# Side-chain edits in a minibinder against a tail assembly chaperone

The target is a tail assembly chaperone from unclassified Caudoviricetes, or possibly one domain of it.

Target sequence: MSGAMGRYVAKRVRDLRIVRQCRVHLKREPLEVWIPLFDAWLELWDVYRAVVSFETFTGQTVEHEIPLGPFAGGGLVSRFLVNWNLRAWARELAAERAAERKKKKVYGAWDYQADDL

Starting binder: SRREILERLLEIYKTRGAAFRAISDRLMNGDANVSEEARRKMLEMQDIYDLAIIILREEIAAQ

Predicted complex (target, then binder):
């Protein structure tokens, strides 16, 4: 795995406040098809993903995959793909956290009223 | 110049993307047994080449 690419992804995860600590590795997945005429498996291309993994407070391991296609080298295209994906993920997480805060606020207000009684 | 380098790279990725699409479309259209996983990877690769071309065009325009 390219260390520079892994470090770039980890830095962007921290900058976007997705998680405080994570591990990143590059995953190579060959694209293979069965060719009946040749009675053989054909490996056509390599497909790459950056995999961000971390543990939750409950101890579960979570993995998030960033599809990179053929662009695993850390150049302009690969950095754009990483940023595009991570910004979308950060927006999803922010929306989830906001929804959870609204639920807690509603239930908390109800609990205060019950306690007052 | 940086612009000329980016334009050359754009032509390379346009060519590679077109070749990949032509081959993957034929394979998915019945030239091979394409699993659901392989189909997903092929479609993903097509999308990523399309995005790479957009990225390069925008970078060239900023020169």
């Amino acid at each position: 795995m390219s260390g520079a690419m892994g470090r770039y992804v980890a830095k962007r995860v921290r900058d976007l406040r997705i998680v405080r600590q994570c591990r990143v590795h590059l995953k190579r997945e060959p694209l293979e098809v069965w060719i009946p005429l040749f009675d053989a498996w054909l490996e056509l291309w390599d497909v790459y993903r950056a995999v961000v993994s971390f543990e939750t407070f409950t101890g579960q391991t979570v993995e998030h995959e960033i599809p990179l296609g053929p662009f695993a080298g850390g150049g302009l295209v690969s950095r754009f793909l990483v940023n595009w994906n991570l910004r979308a993920w950060a927006r999803e997480l922010a929306a989830e956290r906001a929804a959870e805060r609204k639920k807690k606020k509603v239930y908390g207000a109800w609990d205060y009223q019950a306690d007052d009684l | 110049s940086r612009r000329e380098i980016l334009e050359r790279l754009l032509e390379i990725y346009k060519t590679r993307g077109a070749a990949f699409r032509a081959i993957s479309d034929r394979l998915m259209n019945g030239d091979a047994n394409v699993s659901e996983e392989a189909r997903r990877k092929m479609l993903e690769m097509q999308d990523i080449y399309d995005l790479a071309i957009i990225i390069l065009r925008e970078e060239i325009a900023a020169q």

Nothing here comes from a binding experiment, and every structure and outcome is a prediction.

## 1. I23P and L56I

Together, the I23P and L56I substitutions are predicted to be about neutral for affinity. In the binder's first helix, Pro23 rests on target Trp45 just as isoleucine does. In the second helix, Ile56 trades a glancing touch on target Leu76 for packing against Val77. Proline tends to strain a helix, so a cost and a gain could be cancelling, but the pair can't tell us. The starting design remains the parent.

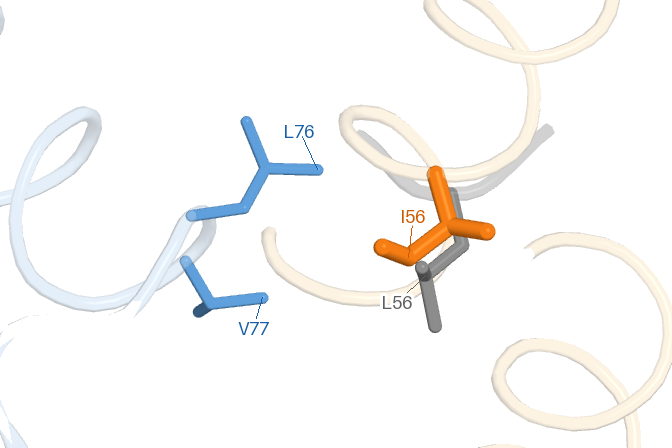
L56I near target Leu76 and Val77, with the old side chain gray, the new one orange and target residues blue. Each close-up shows one of several predicted models, with close polar atoms joined by dashes; the description keeps to bonds found in a majority of the models.

## 2. F20W and D31F

Introduced into the parent, F20W and D31F produce a predicted gain in binding. Trp20, in the first helix, keeps phenylalanine's partners, target Leu31 and Trp45. In the binder's loop, Asp31 only grazes target Pro36, whereas Phe31 packs against Ile35, and a ring suits that greasy side chain better than a carboxylate does.

Other contacts shift too. Binder Leu6, Tyr13 and Leu27 pick up target Phe80, Val77 and Leu44 respectively, while binder Ile23, Ala52 and Glu59 each give up some packing. This mutant alone can't divide the credit between the edits. It becomes the parent.

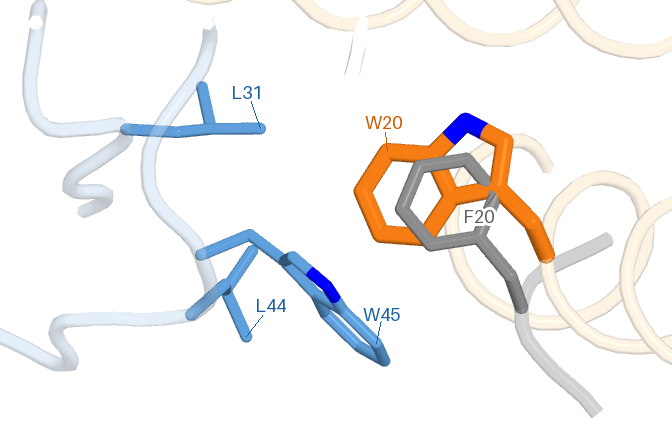
F20W beside target Leu31, Leu44 and Trp45.

## 3. R2Y and A52V

If R2Y and A52V were made, binding would probably be improved. Binder Ala52, in the second helix, scarcely reaches target Phe71, Val77 and Leu81, but valine packs against them all, apparently filling spare hydrophobic room. Near the binder's N-terminus, Tyr2 merely brushes target Leu76 and Phe80, little more than arginine manages. Binder Tyr49 loses target Pro70. The contacts point toward Val52, though neither edit is tried alone. Both are carried forward.

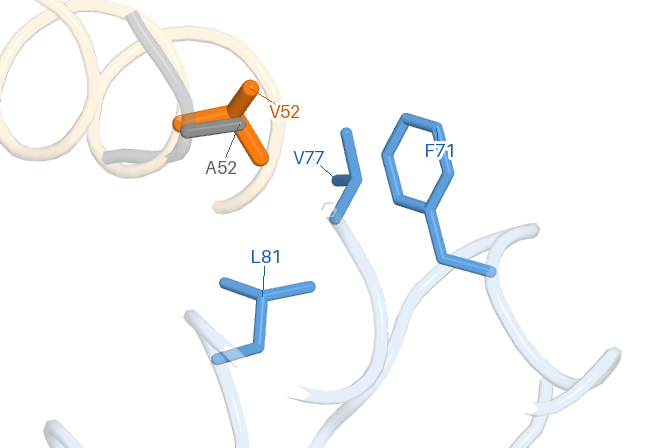
A52V among target Phe71, Val77 and Leu81.

## 4. F31M and I48M

Here F31M and I48M lower predicted binding. Loop residue Phe31 packs on target Ile35 and Phe38, whereas methionine makes only light contact with Ile35 and Pro36. In the binder's second helix, Ile48 lies across target Pro67, Leu68, Gly69, Phe71 and Leu81, and Met48 lets go of Phe71. Both edits swap a well-seated side chain for a more flexible one, and either could be responsible. The parent stays.

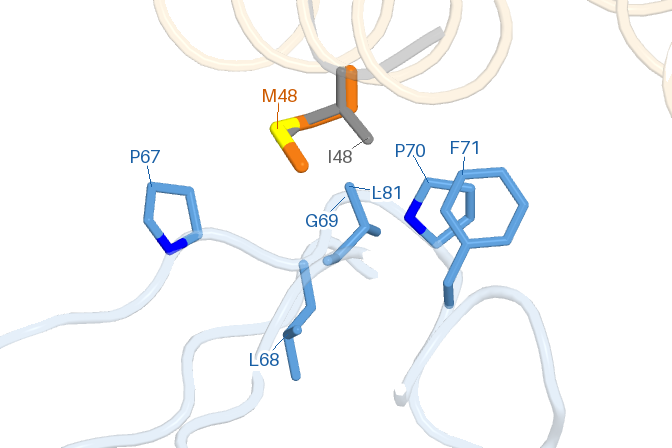
I48M against target Pro67 through Phe71 and Leu81.

## 5. E59V

Modelled in complex with the target, the E59V mutant is seemingly a weaker binder. Both glutamate and valine pack on target Phe80 from the end of the binder's second helix, but binder Leu6 loses its own contact with that ring. Valine is a poorer helix former and may disturb the local fit. Making a contact residue greasier is no guarantee of a gain, and Glu59 is kept.

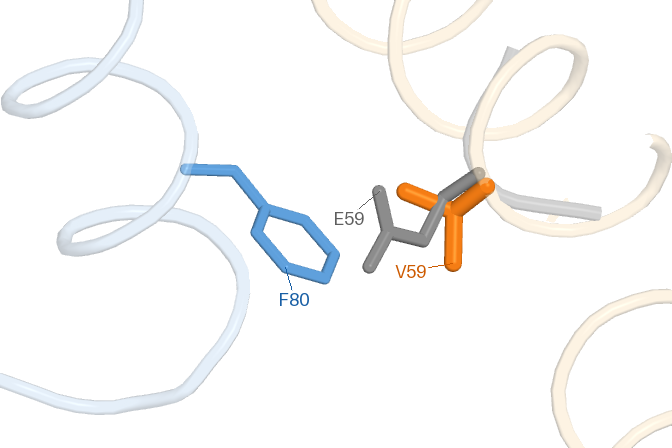
E59V next to target Phe80.

## 6. I48L

The I48L substitution reduces predicted affinity for the target. Leucine holds on to target Pro67 and Leu68 but loses Gly69, Phe71 and Leu81. Since these side chains are isomers, shape is the likely explanation: isoleucine branches closer to the backbone and seems better able to span the gap between the target's strand and helix. The parent keeps Ile48.

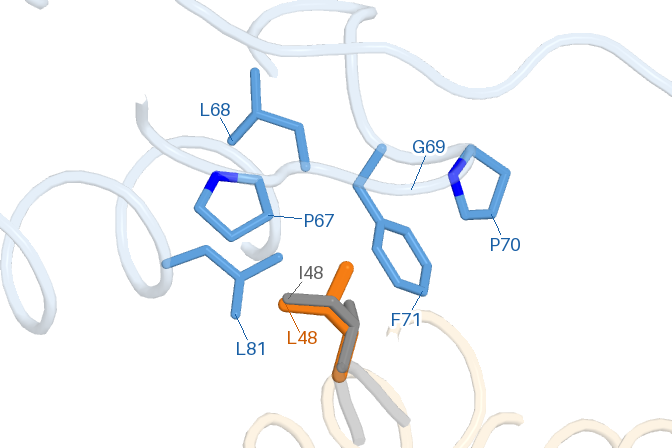
I48L with target Pro67 through Phe71 and Leu81.

## 7. N33W and E59W

Put into the parent, N33W and E59W produce a large loss in predicted binding. Trp33, in the binder's loop, preserves asparagine's backbone hydrogen bond and packing with target Trp34, and Trp59 still meets target Phe80. However, binder Leu6 and Leu56 lose Phe80, and binder Ile55 loses target Leu81. Those losses cluster near position 59, suggesting that the bulky indole crowds its neighbors. Neither edit is kept.

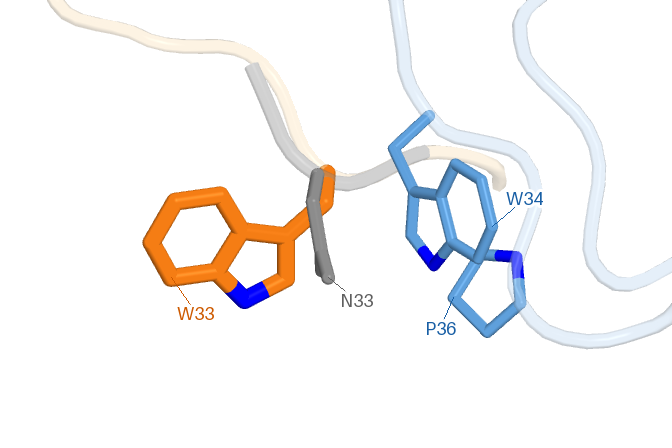
N33W beside target Trp34 and Pro36.

## 8. L51Y

If L51Y were made, binding would probably be severely compromised. Leu51, in the binder's second helix, packs against Leu81 and Trp84 on the target's helix. Tyrosine loses Trp84 and only skims Leu81. The long, rigid ring with its polar tip apparently can't settle where a compact aliphatic group does. Leu51 stays.

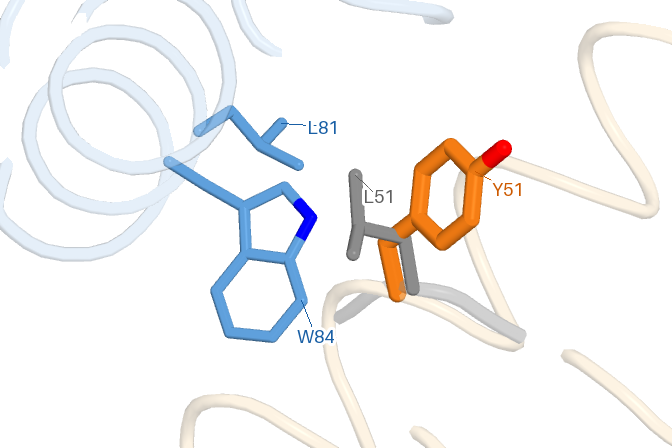
L51Y near target Leu81 and Trp84.

## 9. I48V and L56Q

Here I48V and L56Q sharply lower predicted binding. Binder Val48 keeps all of isoleucine's target partners, although with less bulk to press against them. Binder Leu56 packs on target Phe80, and the polar glutamine hardly makes contact. Uncovering that ring is the more visible change, but a looser fit at position 48 may contribute. The parent is unchanged.

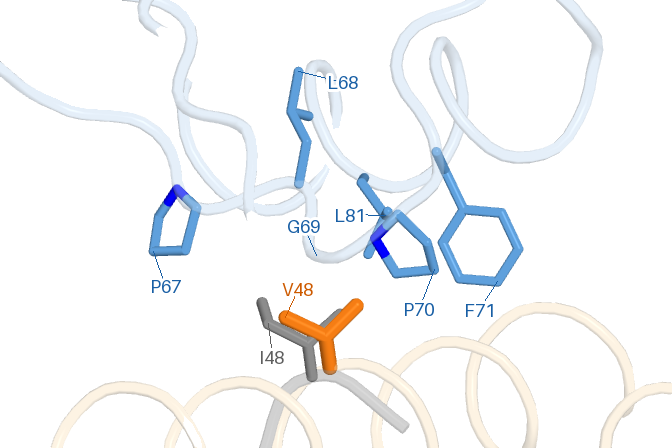
I48V facing target Pro67 through Phe71 and Leu81.

## 10. N33H and Y49F

The mutant carrying N33H and Y49F is, as modelled, seemingly no different as a binder. His33 retains the hydrogen bond and packing with target Trp34, which makes sense for a bond formed between backbones. In the binder's second helix, Tyr49 packs on target Phe71, while Phe49 sits only loosely by Pro70 and Phe71. Elsewhere, binder Met45 gains target Val47 and binder Trp20 loses target Leu44. The parent stays.

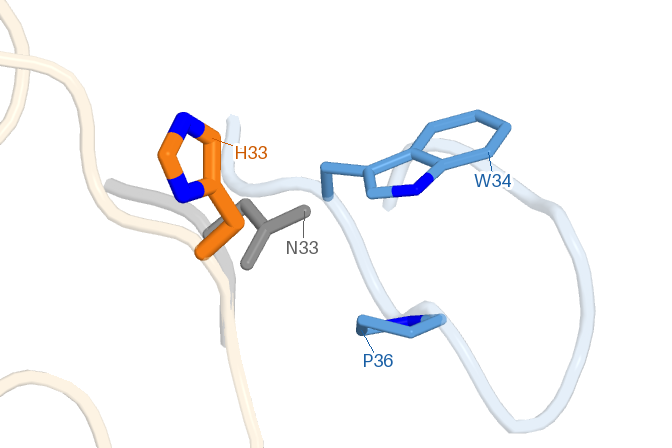
N33H alongside target Trp34 and Pro36.

## 11. M45F and I55Y

The M45F and I55Y substitutions greatly reduce predicted affinity. Both sit in the binder's second helix. Phe45 keeps methionine's contacts with target Trp45 and Pro70 and adds Gly69. Tyr55 keeps target Phe80 but exchanges Leu81 and Trp84 for Val77. Meanwhile, binder Leu6, Tyr13 and Leu27 all lose packing, as though the larger rings push the first helix out of place. The blame can't be separated, and both edits are dropped.

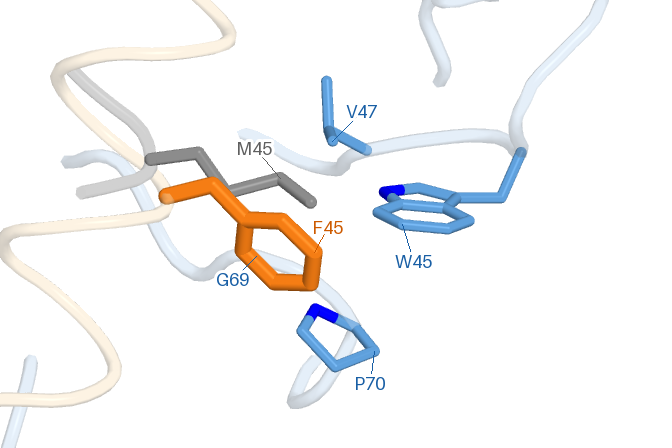
M45F among target Trp45, Val47, Gly69 and Pro70.

## 12. N33A and E58Q

Introduced into the parent, N33A and E58Q produce no net change in predicted binding. Even alanine at binder position 33 keeps the backbone hydrogen bond and packing with target Trp34. In the second helix, Gln58 lies against target Trp84 as glutamate does. Neither the Asn33 amide nor the Glu58 charge looks essential, but there is no gain to carry forward.

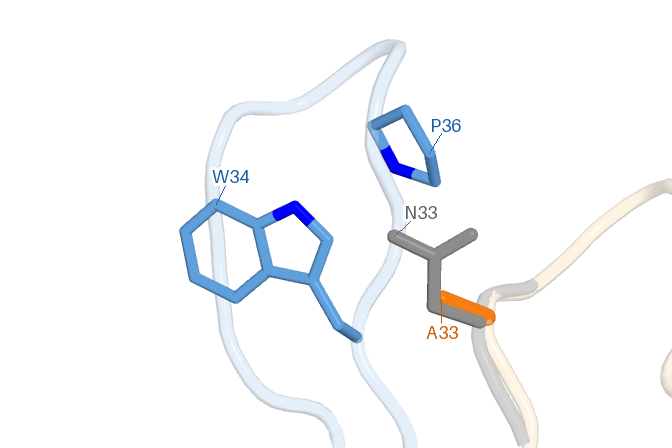
N33A by target Trp34 and Pro36.

## 13. A32G and N33D

If A32G and N33D were made, binding would probably be compromised. Binder Ala32 packs on target Val33, and glycine leaves only faint contact with Val33 and Trp34. Asp33 keeps its hold on target Trp34 and adds Pro36, yet binder Leu27, Phe31 and Val34 lose target Leu44, Ile35 and Val33 respectively. Glycine may loosen the loop, or the new charge may sit badly on this nonpolar surface. The parent stays.

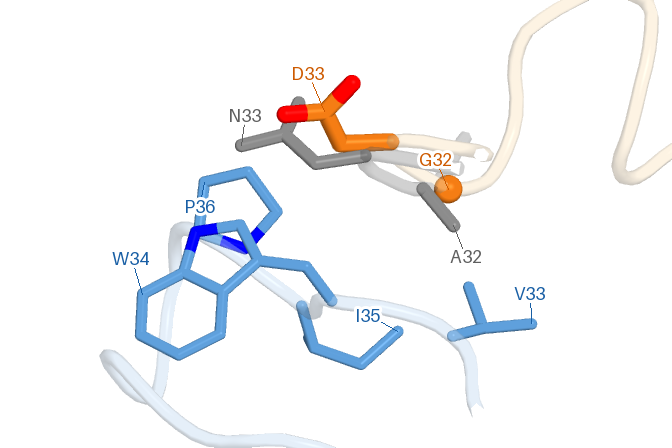
N33D and A32G along target Val33, Trp34, Ile35 and Pro36.

## 14. Y2V and V52F

Here Y2V and V52F lower predicted binding substantially. Binder Val2 has no lasting target contact, though tyrosine has little to lose. Binder Phe52 keeps target Val77 but gives up Phe71 and Leu81 and reaches Phe80, which binder Leu6 and Leu56 no longer pack against. The room that accepts valine is probably too small for a ring, although Y2V can't be cleared. Neither edit is kept.

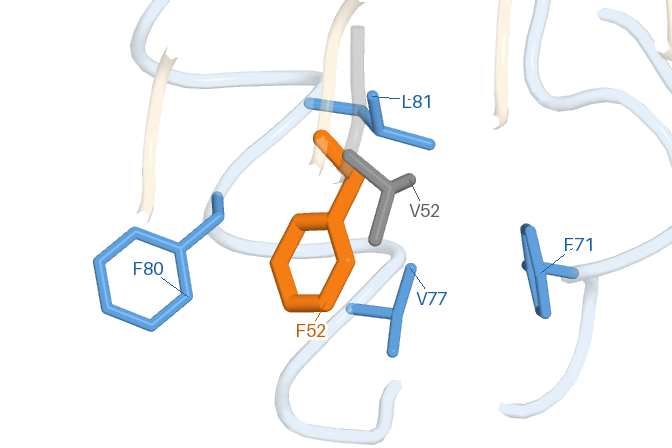
V52F with target Phe71, Val77, Phe80 and Leu81.

## 15. F31D and M45I

Modelled with the target, the mutant combining F31D and M45I is seemingly a much weaker binder. Returning binder position 31 to aspartate replaces packing on target Ile35 and Phe38 with marginal contact, and binder Leu27 and Val34 lose their packing too. Binder Ile45 keeps target Trp45 and Pro70 and adds Val47. The contacts implicate the loop edit, consistent with mutant 2, although isoleucine could carry its own cost. The parent stays.

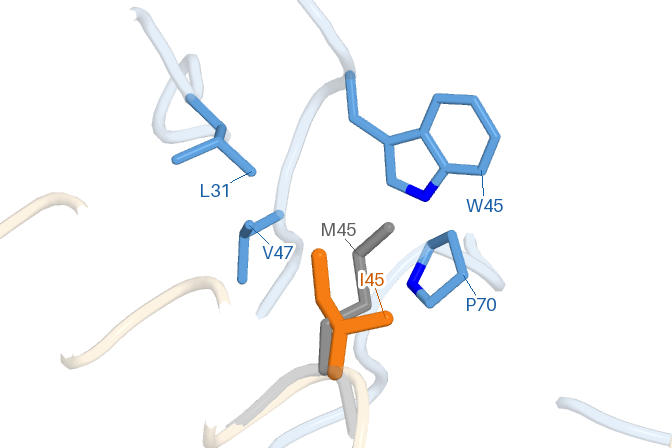
M45I near target Leu31, Trp45, Val47 and Pro70.

## 16. W20F

The W20F substitution enhances predicted affinity for the target. Binder Trp20 touches target Leu31, Leu44 and Trp45, whereas phenylalanine packs only on Trp45. Its neighbors rearrange, however: binder Ile23 gains target Trp45, binder Leu27 moves there from Leu44, and binder Met45 gains target Val47, while binder Val34 loses target Val33.

The smaller ring seems to let the first helix close around target Trp45. Since this undoes F20W, it also suggests that D31F drives the gain in mutant 2. This mutant becomes the parent.

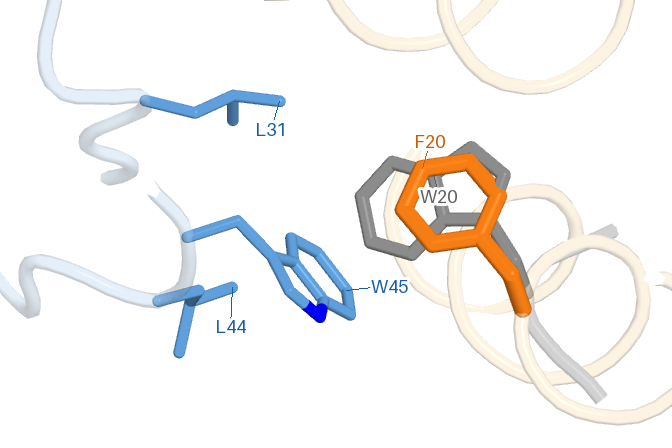
W20F with target Leu31, Leu44 and Trp45.

## 17. E44L and L51R

Added to the parent, E44L and L51R produce a large predicted loss in binding. Leu44, in the binder's second helix, still packs on target Pro67 but can't form glutamate's salt bridge with target Arg49. Binder Arg51 keeps target Trp84, loses Leu81 and brings a charge to a hydrophobic patch. Binder Ile48 and Ile55 also shed packing. An unfavorable approach between binder Arg40 and target Arg49 disappears, evidently without compensating. Either edit could be costly, and both are dropped.

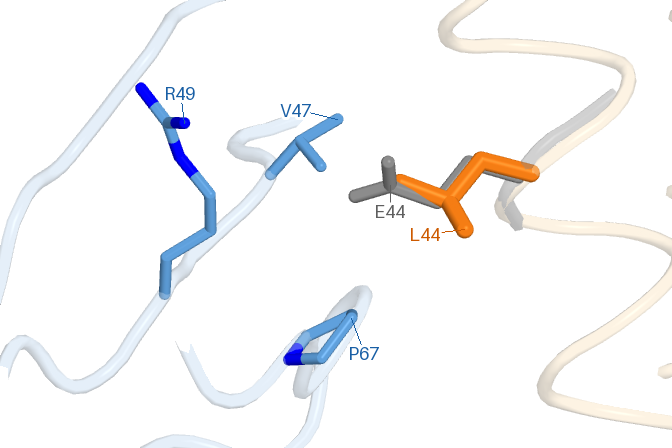
E44L near target Val47, Arg49 and Pro67.

## 18. L6F and Y49F

If L6F and Y49F were made, binding would probably be compromised. Phe6, in the binder's first helix, packs on target Phe80 as leucine does. Binder Phe49 keeps target Phe71 but loses Pro70, and binder Leu27 slips from target Trp45 back to Leu44. Y49F is tolerated in mutant 10, which casts suspicion on L6F, but the parent and accompanying edit differ there. The parent stays.

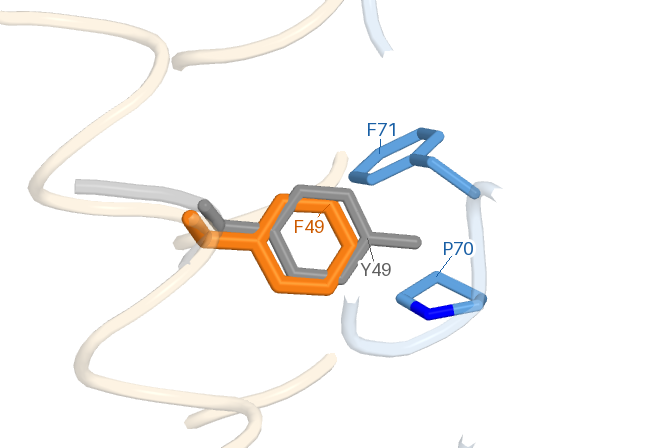
Y49F beside target Pro70 and Phe71.

## The best design and what the target wants

Mutant 16 is the best overall. It differs from the start by R2Y, D31F and A52V, and is predicted to bind far better, with a confidently modelled interface.

Final binder: SYREILERLLEIYKTRGAAFRAISDRLMNGFANVSEEARRKMLEMQDIYDLVIIILREEIAAQ

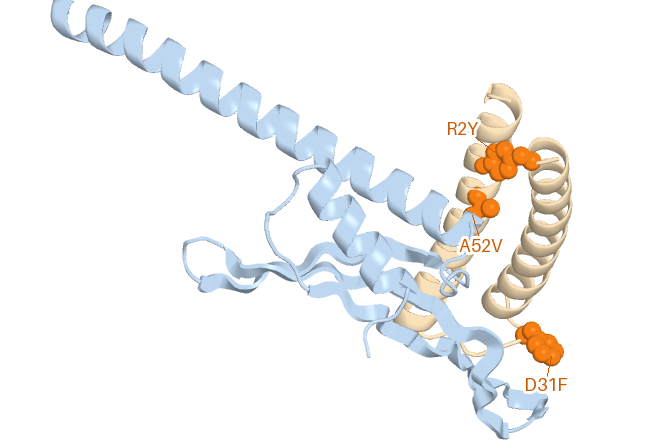
The whole final complex, with the target pale blue, the binder pale orange and side chains that differ from the start as orange spheres.

The predictions favor closely fitted aliphatic side chains along the binder's second helix. Ile48 spans the target's Pro67 to Phe71 stretch and Leu81, Val52 fills the space by Phe71, Val77 and Leu81, and Leu51, Ile55 and Leu56 cover the target's helix around Phe80, Leu81 and Trp84. Binder Glu44 supplies a negative charge for target Arg49, while binder Met45 joins Phe20, Ile23 and Leu27 around target Trp45.

In the binder's loop, the models favor an aromatic ring at position 31 against target Ile35, with Ala32 on target Val33. Position 33 bonds to target Trp34 through its backbone and accepts asparagine, histidine or alanine.

The main thing the predictions discourage is excess bulk. Phenylalanine beats tryptophan at binder position 20, and every mutant with a ring at 45, 51, 52, 55 or 59 fares much worse, though only L51Y is tried alone. They also argue against leucine at 48 and valine at 59 and, less certainly because the edits are paired, against polar or charged groups at 31, 51 and 56.